Scientist: The target is a JAB domain-containing protein from Candidatus Altarchaeota: MRIKRNVLEFILGVSRKTYPKEFIGLLRGGPEIIEEVLLIPGSLFGENFATIRLDTKPIDPSIIGSVHSHPGNSLTPSKADLRFFNKTGFIHLILKYPYKDIKDVAAYDNMGNRLELIVEE

The starting antibody Fv, numbered sequentially along each chain, is: VH: EVQLVQSGAEVKKPGASVKVSCKASGYTSKYVYMHWVRQAPGQGLEWIGGINPVFRTPFYRRKFQGRVTMTADTSTSTVYMELSSLRSEDTAVYYCARLRQGGNPFDYWGQGTLVTVSS VL: DVQVTQSPSSLSASVGDRVTITCRSSESVEDEFGDNSLSWYLHKPGKAPQLLIYEASNRFSGVPDRFSGSGSGTDFTLTISSLQPEDFATYYCQQDLVRSYTFGQGTKVEIK

Co-folded model of the target and the binder:
Amino acid sequence: MRIKRNVLEFILGVSRKTYPKEFIGLLRGGPEIIEEVLLIPGSLFGENFATIRLDTKPIDPSIIGSVHSHPGNSLTPSKADLRFFNKTGFIHLILKYPYKDIKDVAAYDNMGNRLELIVEE
Amino acid sequence: EVQLVQSGAEVKKPGASVKVSCKASGYTSKYVYMHWVRQAPGQGLEWIGGINPVFRTPFYRRKFQGRVTMTADTSTSTVYMELSSLRSEDTAVYYCARLRQGGNPFDYWGQGTLVTVSS
Amino acid sequence: DVQVTQSPSSLSASVGDRVTITCRSSESVEDEFGDNSLSWYLHKPGKAPQLLIYEASNRFSGVPDRFSGSGSGTDFTLTISSLQPEDFATYYCQQDLVRSYTFGQGTKVEIK
């Protein structure tokens, strides 16, 4: 799975700005590349919010997955993270403190299997 | 229209292996898991595992680990389940089933493949 | 593993009857979002299973409104308000916690 460099730098930066609170976003792109992230308005302030609903007819079919930050030093998805993954697509990113570079990012499929993530220039 | 078409019925002896195929057609998202569920005679449905056909990342129910292998061929939109060291208890109808995109329920199912294990 | 138990194992009914099937899980299937990860399927011999209800109470596309689901946590109910000839089948509940998919043993609905 590939990620555009500008998207990687953006999610790292947002994670640092929202720390110690978690941010949550949706990923836009194609089957092999993450091209864009959509921020959920309340996520920048760590607010609880309703489940993101992916009804059977999404307005933007290019939404492919999710991203969220962990305030701690773990990239491991929780049971709650895995349930969220199932609701939001097929490719999922977790970031961990200190949000410095790609080593602080992990990619997963819906079942929590780790995927290789490569930066596209 | 989404369709899942499975390979035909198989008769096997104990100790053999069987490989069942499931070909997807219509708008089938390459990115969603394809799962396998079986039903033994007189029994309910039993989940076996699944594979993401794009990432080729399988996930097996613990009961079947060591005996099941799932693979995918993206060029033909086909996934495979191979079950080895067959026993009479493995006699069942085997279904492939797609996870609903962004959801948990199995929304589309194959027609089923009868596997009979008999001496 | 999460166990899922249906009741009854079978029942006999006539066209027009109200039918109720229950499903109990050994652990809560309610998630942090308030959604209950429980689905109901219809299965006829020689045919593939068909999804009826997902997330405890949502009817899948094309499912008649005589089918309804309710419940939360560990206790769930499928109701058929007025049984039709095409509804004689085996019904399964299924918990769908990620990485574990467990079906109930089934409830066979037979014509009286």
């Amino acid at each position: 799975m590939r990620i555009k460099r500008n998207v990687l730098e953006f999610i790292l930066g947002v994670s640092r700005k929202t720390y110690p609170k978690e941010f949550i976003g949706l990923l836009r792109g194609g089957p092999e590349i993450i091209e864009e992230v959509l921020l959920i308005p309340g996520s920048l302030f760590g607010e609880n919010f309703a489940t993101i609903r992916l009804d059977t007819k999404p307005i933007d079919p290019s939404i492919i997955g999710s991203v969220h930050s962990h305030p701690g030093n773990s990239l491991t998805p929780s049971k709650a993270d895995l349930r969220f993954f199932n609701k939001t697509g097929f490719i999922h990113l977790i970031l961990k403190y200190p949000y410095k570079d790609i080593k602080d990012v992990a990619a997963y499929d819906n079942m929590g299997n780790r995927l290789e993530l490569i930066v596209e220039e | 229209e989404v369709q899942l078409v499975q390979s035909g019925a198989e008769v096997k002896k104990p100790g053999a292996s069987v490989k069942v195929s499931c070909k997807a057609s219509g708008y089938t998202s390459k990115y969603v898991y394809m799962h396998w569920v079986r039903q033994a005679p007189g029994q309910g449905l039993e989940w076996i595992g699944g594979i993401n056909p794009v990432f080729r990342t399988p996930f097996y129910r613990r009961k079947f680990q060591g005996r099941v292998t799932m693979t995918a061929d993206t060029s033909t939109s086909t996934v495979y389940m191979e079950l080895s060291s067959l026993r009479s208890e493995d006699t069942a109808v085997y279904y492939c089933a797609r996870l609903r995109q962004g959801g948990n329920p199995f929304d589309y199912w194959g027609q089923g493949t009868l596997v009979t294990v008999s001496s | 593993d999460v166990q899922v138990t249906q009741s009854p194992s079978s029942l006999s009914a006539s066209v027009g009857d109200r039918v109720t099937i229950t499903c109990r899980s050994s652990e809560s299937v309610e998630d942090e979002f308030g959604d209950n990860s429980l689905s109901w399927y219809l299965h006829k011999p020689g045919k593939a299973p068909q999804l009826l209800i997902y997330e405890a109470s949502n009817r899948f596309s094309g499912v008649p409104d005589r089918f309804s689901g309710s419940g939360s946590g560990t206790d769930f109910t499928l109701t058929i308000s007025s049984l039709q000839p095409e509804d004689f089948a085996t019904y399964y509940c299924q918990q769908d916690l990620v990485r574990s998919y467990t079906f109930g043993q089934g409830t066979k609905v037979e014509i009286k």

Colleague: All structures and binding effects here are predictions, so experiments might show something different.

Scientist: Does binding survive VH Asn52→Tyr and Pro58→Ser intact?

Colleague: No, it is predicted to weaken sharply. In the parent sequence, VH Asn52 only grazes target Asp109, and VH Pro58 target Asn113. The variant has no reliable pose, so crowding by tyrosine or loosening of CDR-H2 is conjecture.

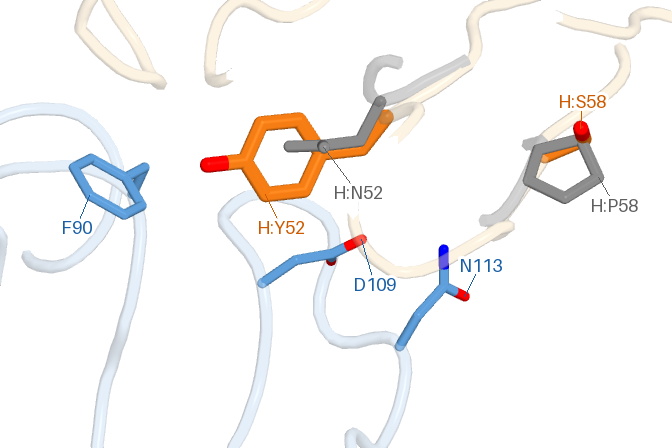
VH Asn52→Tyr and Pro58→Ser are overlaid on the parent pose, with old side chains gray, new ones orange, and target Phe90, Asp109 and Asn113 blue. Only one of the repeated predictions is pictured each time, with dashes for its possible hydrogen bonds; only those that persist from model to model count as bonds in the text.

Scientist: Can you tell me whether VH Thr57→Met with Arg100→His improves affinity?

Colleague: No, predicted affinity drops. VH Thr57 hydrogen-bonds to target Asp109 and rests against Asn113, while VH Arg100 has no lasting contact. Methionine lacks threonine's hydroxyl, a plausible cost, though the new contacts are uncertain.

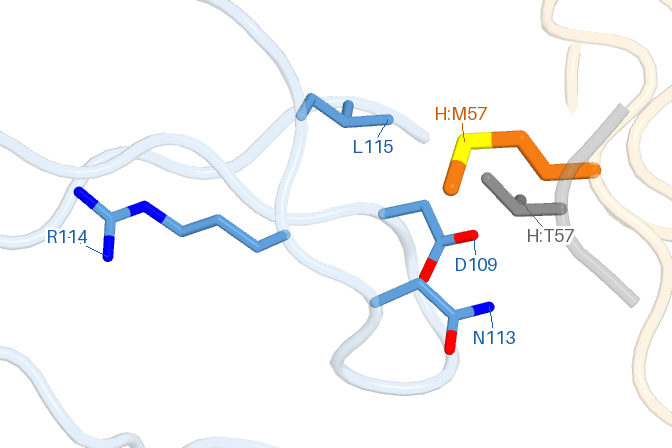
VH Thr57→Met is shown with target Asp109, Asn113 and Leu115.

Scientist: Does the variant with VH Phe59→Gln and VL Val98→Ala enhance binding?

Colleague: No, it greatly reduces modelled binding. VH Phe59 lies against target Met111, and VL Val98 against target Leu82, Arg83 and Asn86 on a helix. No dependable pose emerges, but both changes remove nonpolar surface that probably supports the interface.

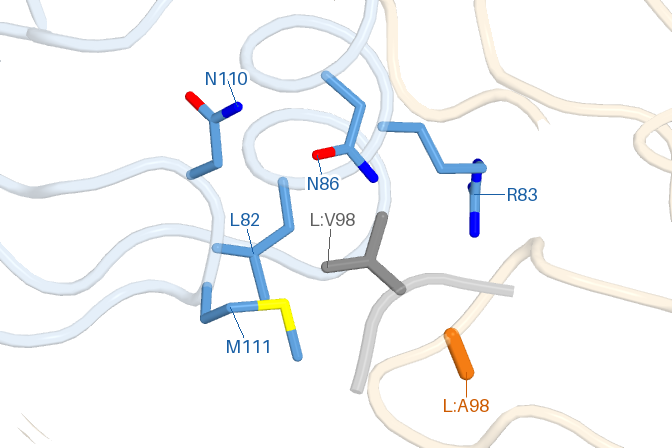
VL Val98→Ala is overlaid on the parent pose beside target Leu82, Arg83 and Asn86.

Scientist: Would VL Glu32→Asp with Arg99→Phe disrupt binding?

Colleague: Yes, severe disruption is predicted. VL Glu32 touches target Ala80 and forms a salt bridge with Arg83, while VL Arg99 meets target Met111. The shorter aspartate might miss that bridge, but the variant's placement is too uncertain to tell.

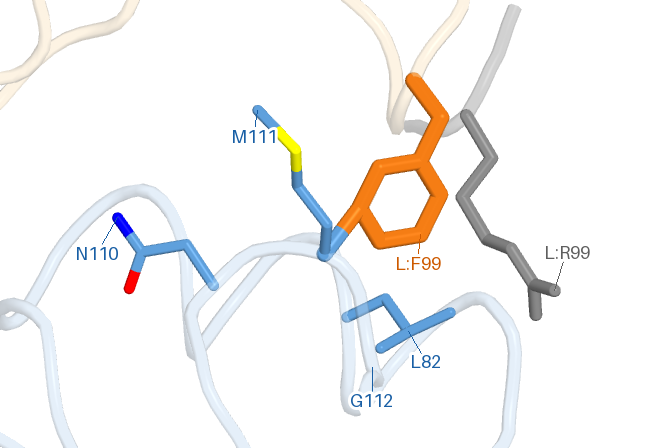
VL Arg99→Phe is shown with target Leu82, Met111 and Gly112.

Scientist: Could VL Asp35→Glu with Tyr101→Phe boost binding?

Colleague: No, binding is expected to fall. VL Asp35 pairs with target Lys87, and VL Tyr101 brushes target Asn86 and Met111. Glutamate keeps the charge, so its length or the lost tyrosine hydroxyl may matter, though no trustworthy pose settles it.

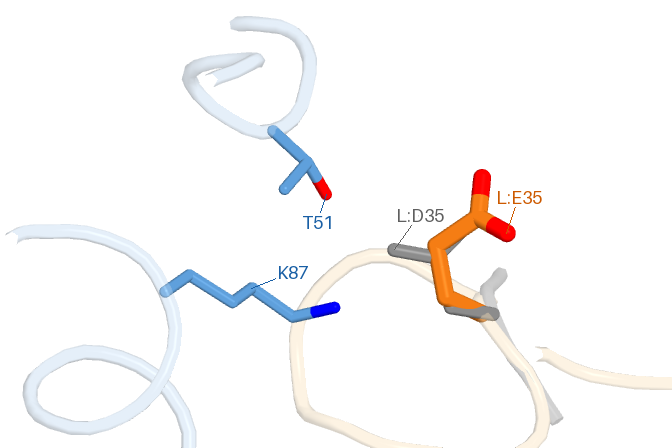
VL Asp35→Glu is overlaid on the parent pose beside target Thr51 and Lys87.

Scientist: Does binding survive VH Tyr33→Met and Phe55→Ile intact?

Colleague: No, computed binding weakens greatly. VH Tyr33 hydrogen-bonds to target Asp109 and contacts Met111, while VH Phe55 nestles against target Met1, Phe90 and Leu115. The replacements cannot be placed reliably, but these surfaces may need broad aromatic rings.

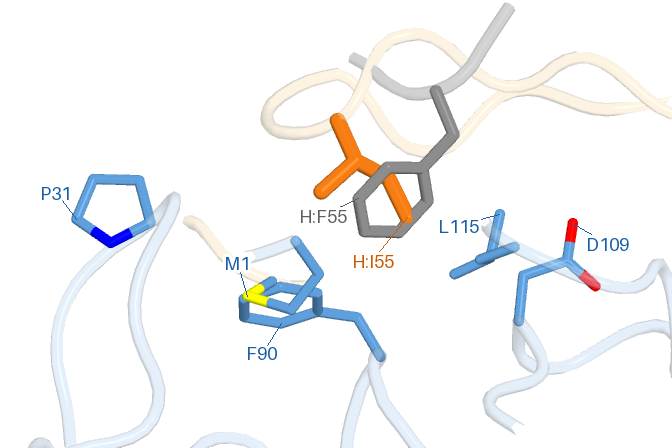
VH Phe55→Ile is shown with target Met1, Phe90 and Leu115.

Scientist: Do VH Tyr31→Ile and VL Glu32→Phe improve affinity?

Colleague: No, predicted affinity drops. VH Tyr31 leans on target Phe90, and VL Glu32 pairs with target Arg83. Losing either the ring or the charge could be responsible, and the new arrangement is unresolved.

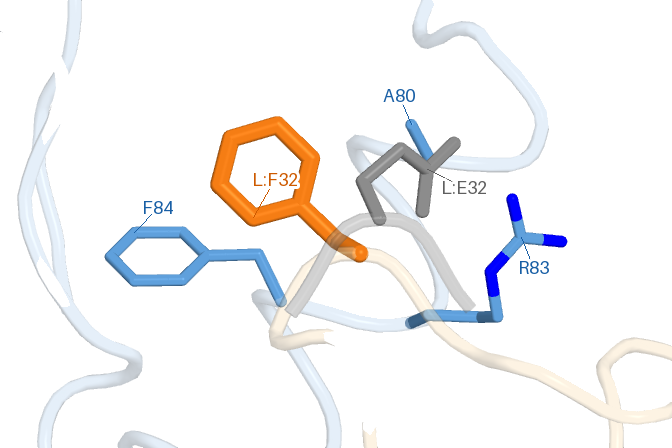
VL Glu32→Phe is overlaid on the parent pose beside target Ala80, Arg83 and Phe84.

Scientist: Does the variant with VL Leu97→Asp and Tyr101→Asn enhance binding?

Colleague: Yes, it greatly enhances predicted binding and becomes the parent sequence. In CDR-L3, Leu97 hardly reaches target Arg83, whereas aspartate forms salt bridges with target Lys79 and Arg83. VL Asn101 gives up tyrosine's faint contacts, and VL Glu55 loses its bridge to target Lys87. Matching the helix's positive charge probably outweighs these losses, although neither change is tested alone.

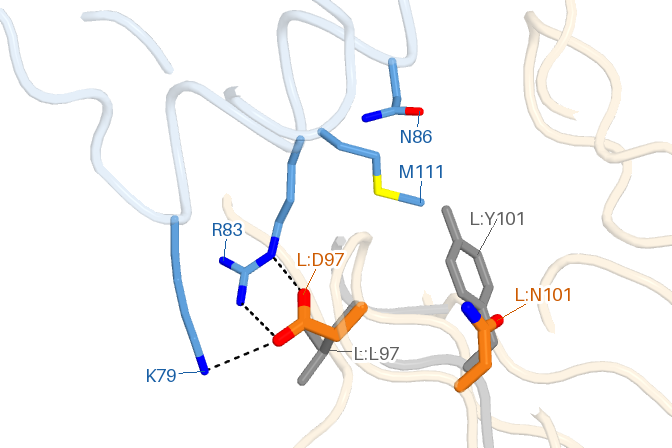
VL Leu97→Asp and Tyr101→Asn are shown with target Lys79, Arg83, Asn86 and Met111.

Scientist: Would VH Lys30→Pro with Gln101→Arg disrupt binding?

Colleague: No, modelled binding improves, and both changes join the parent sequence. VH Lys30 skims target Pro31, whereas proline's nonpolar ring settles against target Phe90. VH Gln101 contacts target Gly89, while arginine only grazes target Asp55.

Elsewhere, VH Tyr31 picks up target Gly89, and VH Tyr33 moves its hydrogen bond from target Asp109 to the Asn110 backbone. VL Arg99 trades packing against target Met111 for a hydrogen bond to the Gly112 backbone. The benefit may be spread across these adjustments.

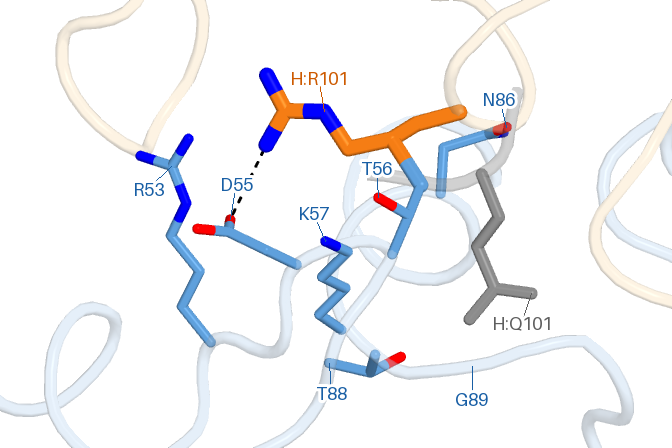
VH Gln101→Arg is shown with target Arg53, Asp55 and Gly89.

Scientist: Could VH Gly103→Asn with VL Arg99→Glu boost binding?

Colleague: No, binding is expected to fall. VL Arg99 rests on target Leu82 and hydrogen-bonds to the Met111 and Gly112 backbone. Glutamate cannot donate such bonds and scarcely reaches target Lys79. VH Asn103 brushes target Lys87 where glycine had no stable contact, and VL Phe33 gains target Arg83, apparently too little compensation.

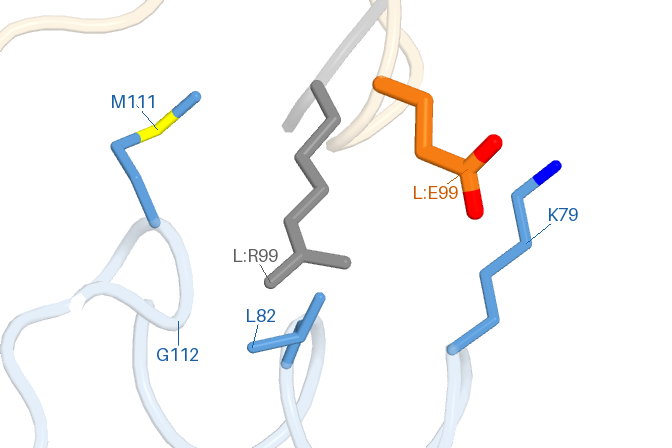
VL Arg99→Glu is shown with target Lys79, Leu82, Met111 and Gly112.

Scientist: Does binding survive VH Gly103→Phe and VL Asp97→Phe intact?

Colleague: No, it is predicted to weaken sharply. VL Phe97 lies against target Arg83 but cannot replace aspartate's salt bridges, probably the main cost. VH Phe103 adds only a glancing contact with target Asp55, and VL Arg99 loses its bond to target Gly112.

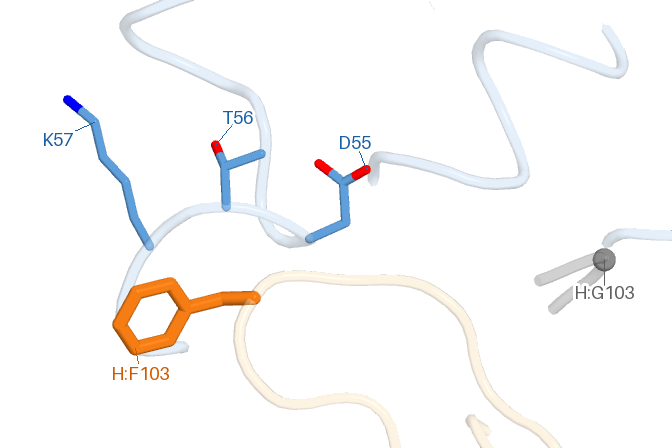
VH Gly103→Phe is shown near target Asp55, Thr56 and Lys57, with the parent overlaid on the variant's pose.

Scientist: Can you say whether VH Leu99→Ser with Gly103→Phe improves affinity?

Colleague: No, computed affinity drops. Neither leucine nor serine at VH 99 holds a target contact. VH Phe103 now reaches target Met111, but the binder shifts. VL Glu32 and Asp35 lose their bridges to target Arg83 and Arg53, respectively, and VL Arg99 its bond to target Gly112. Altering CDR-H3 may thus unsettle the other chain's contacts.

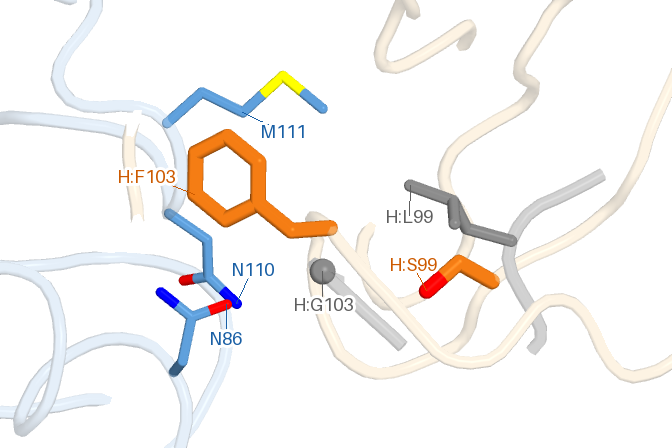
VH Leu99→Ser and Gly103→Phe are shown with target Asn86, Asn110 and Met111.

Scientist: Does the variant with VL Asp97→Phe and Asn101→Phe enhance binding?

Colleague: No, it greatly reduces modelled binding. VL 97 again exchanges salt bridges for packing against target Arg83. VL Phe101 and Arg99 both gain packing against target Met111, while VH Tyr33 loses its bond to target Asn110. Large losses in both VL Phe97 variants suggest that the acid matters.

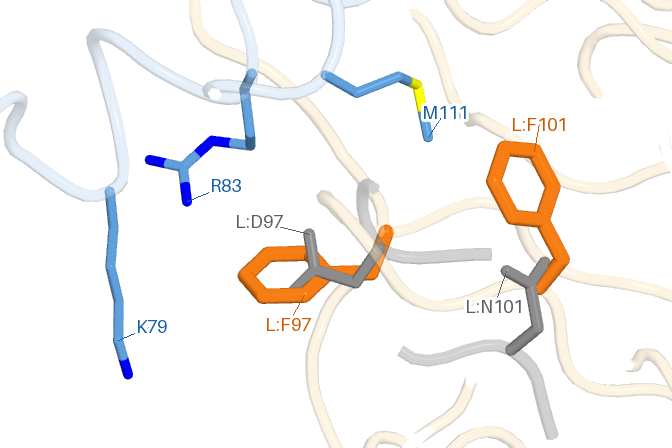
VL Asp97→Phe and Asn101→Phe are shown with target Lys79, Arg83 and Met111.

Scientist: Would VH Phe59→Val with VL Asp35→Glu disrupt binding?

Colleague: Yes, severe disruption is predicted. Valine still meets target Met111, but VL Glu35 rests on target Ala50 instead of bridging Arg53 and Lys87. The binder shifts, separating VH Pro30 from target Phe90 and VH Tyr31 from target Gly89, and breaking VH Tyr33's bond to target Asn110. New contacts join VH Tyr33 to target Phe90, VL Glu27 to target Lys79 and VL Asp96 to target Asn86, seemingly without making up the difference.

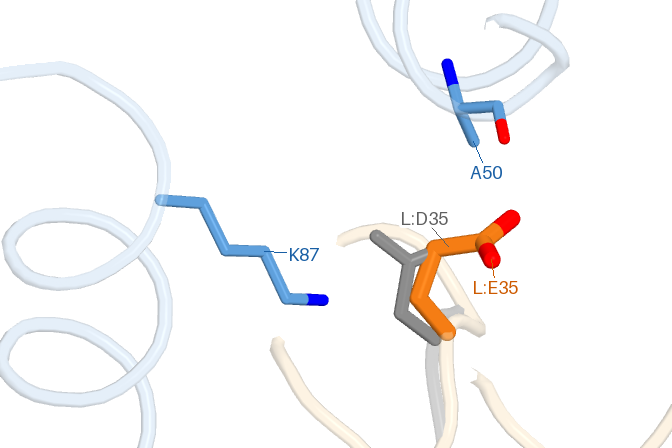
VL Asp35→Glu is shown near target Ala50 and Lys87, with the parent overlaid on the variant's pose.

Scientist: Could VH Tyr31→Glu with Gly103→Phe boost binding?

Colleague: No, predicted binding stays about level, so the parent sequence stands. VH Glu31 keeps tyrosine's contact with target Phe90, but not those with Gly89 and the Ile63 backbone. VH Phe103, like glycine, finds no steady partner. VL Asp35 loses its bridge to target Arg53, and VL Arg99 its bond to target Gly112. The contacts don't explain why these losses are tolerated.

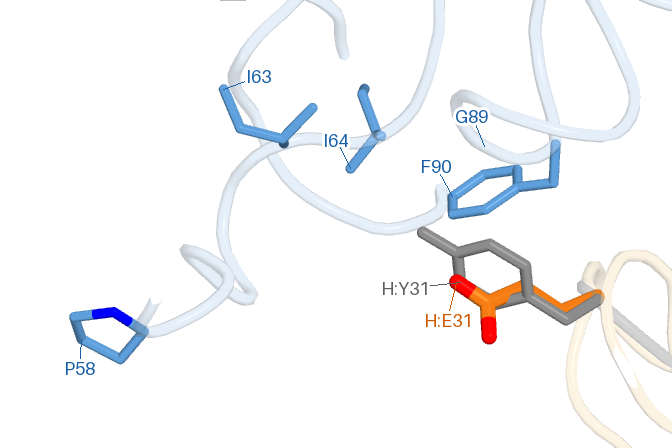
VH Tyr31→Glu is shown with target Ile63, Gly89 and Phe90.

Scientist: Which design comes out best overall?

Colleague: The one carrying VH Lys30→Pro and Gln101→Arg with VL Leu97→Asp and Tyr101→Asn. It is predicted to bind far better than the start, with moderate confidence in its interface: VH: EVQLVQSGAEVKKPGASVKVSCKASGYTSPYVYMHWVRQAPGQGLEWIGGINPVFRTPFYRRKFQGRVTMTADTSTSTVYMELSSLRSEDTAVYYCARLRRGGNPFDYWGQGTLVTVSS VL: DVQVTQSPSSLSASVGDRVTITCRSSESVEDEFGDNSLSWYLHKPGKAPQLLIYEASNRFSGVPDRFSGSGSGTDFTLTISSLQPEDFATYYCQQDDVRSNTFGQGTKVEIK

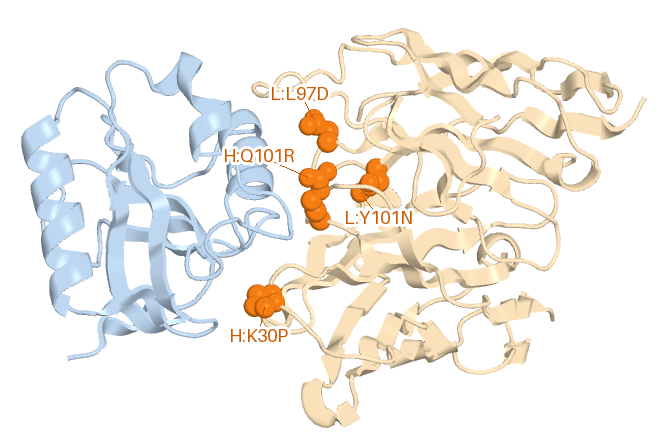
The final complex shows the target in pale blue, the binder in pale orange and the changed side chains as orange spheres.

Scientist: What does this target want from a binder?

Colleague: The predictions favor VL acids facing the target's basic residues: Asp97 for target Lys79 and Arg83, VL Glu32 for target Arg83, and VL Asp31, Asp35 and Glu55 around target Lys87 and Arg53. They also favor nonpolar packing, with VH Pro30 and Phe55 on target Phe90, aromatic VH Tyr33 and Phe59 on target Met111, and VL Phe33 and Val98 along the helix. Hydrogen-bond donors at VH Tyr33, VH Thr57 and VL Arg99 suit the target loop from Asp109 to Gly112.

They argue against removing the acid at VL 97, reversing the charge at VL 99, trimming the packing residues at VH 55, VH 59 or VL 98, and treating aspartate and glutamate as interchangeable. VH 31 looks more tolerant. Because the changes come in pairs, each single-position preference remains an inference.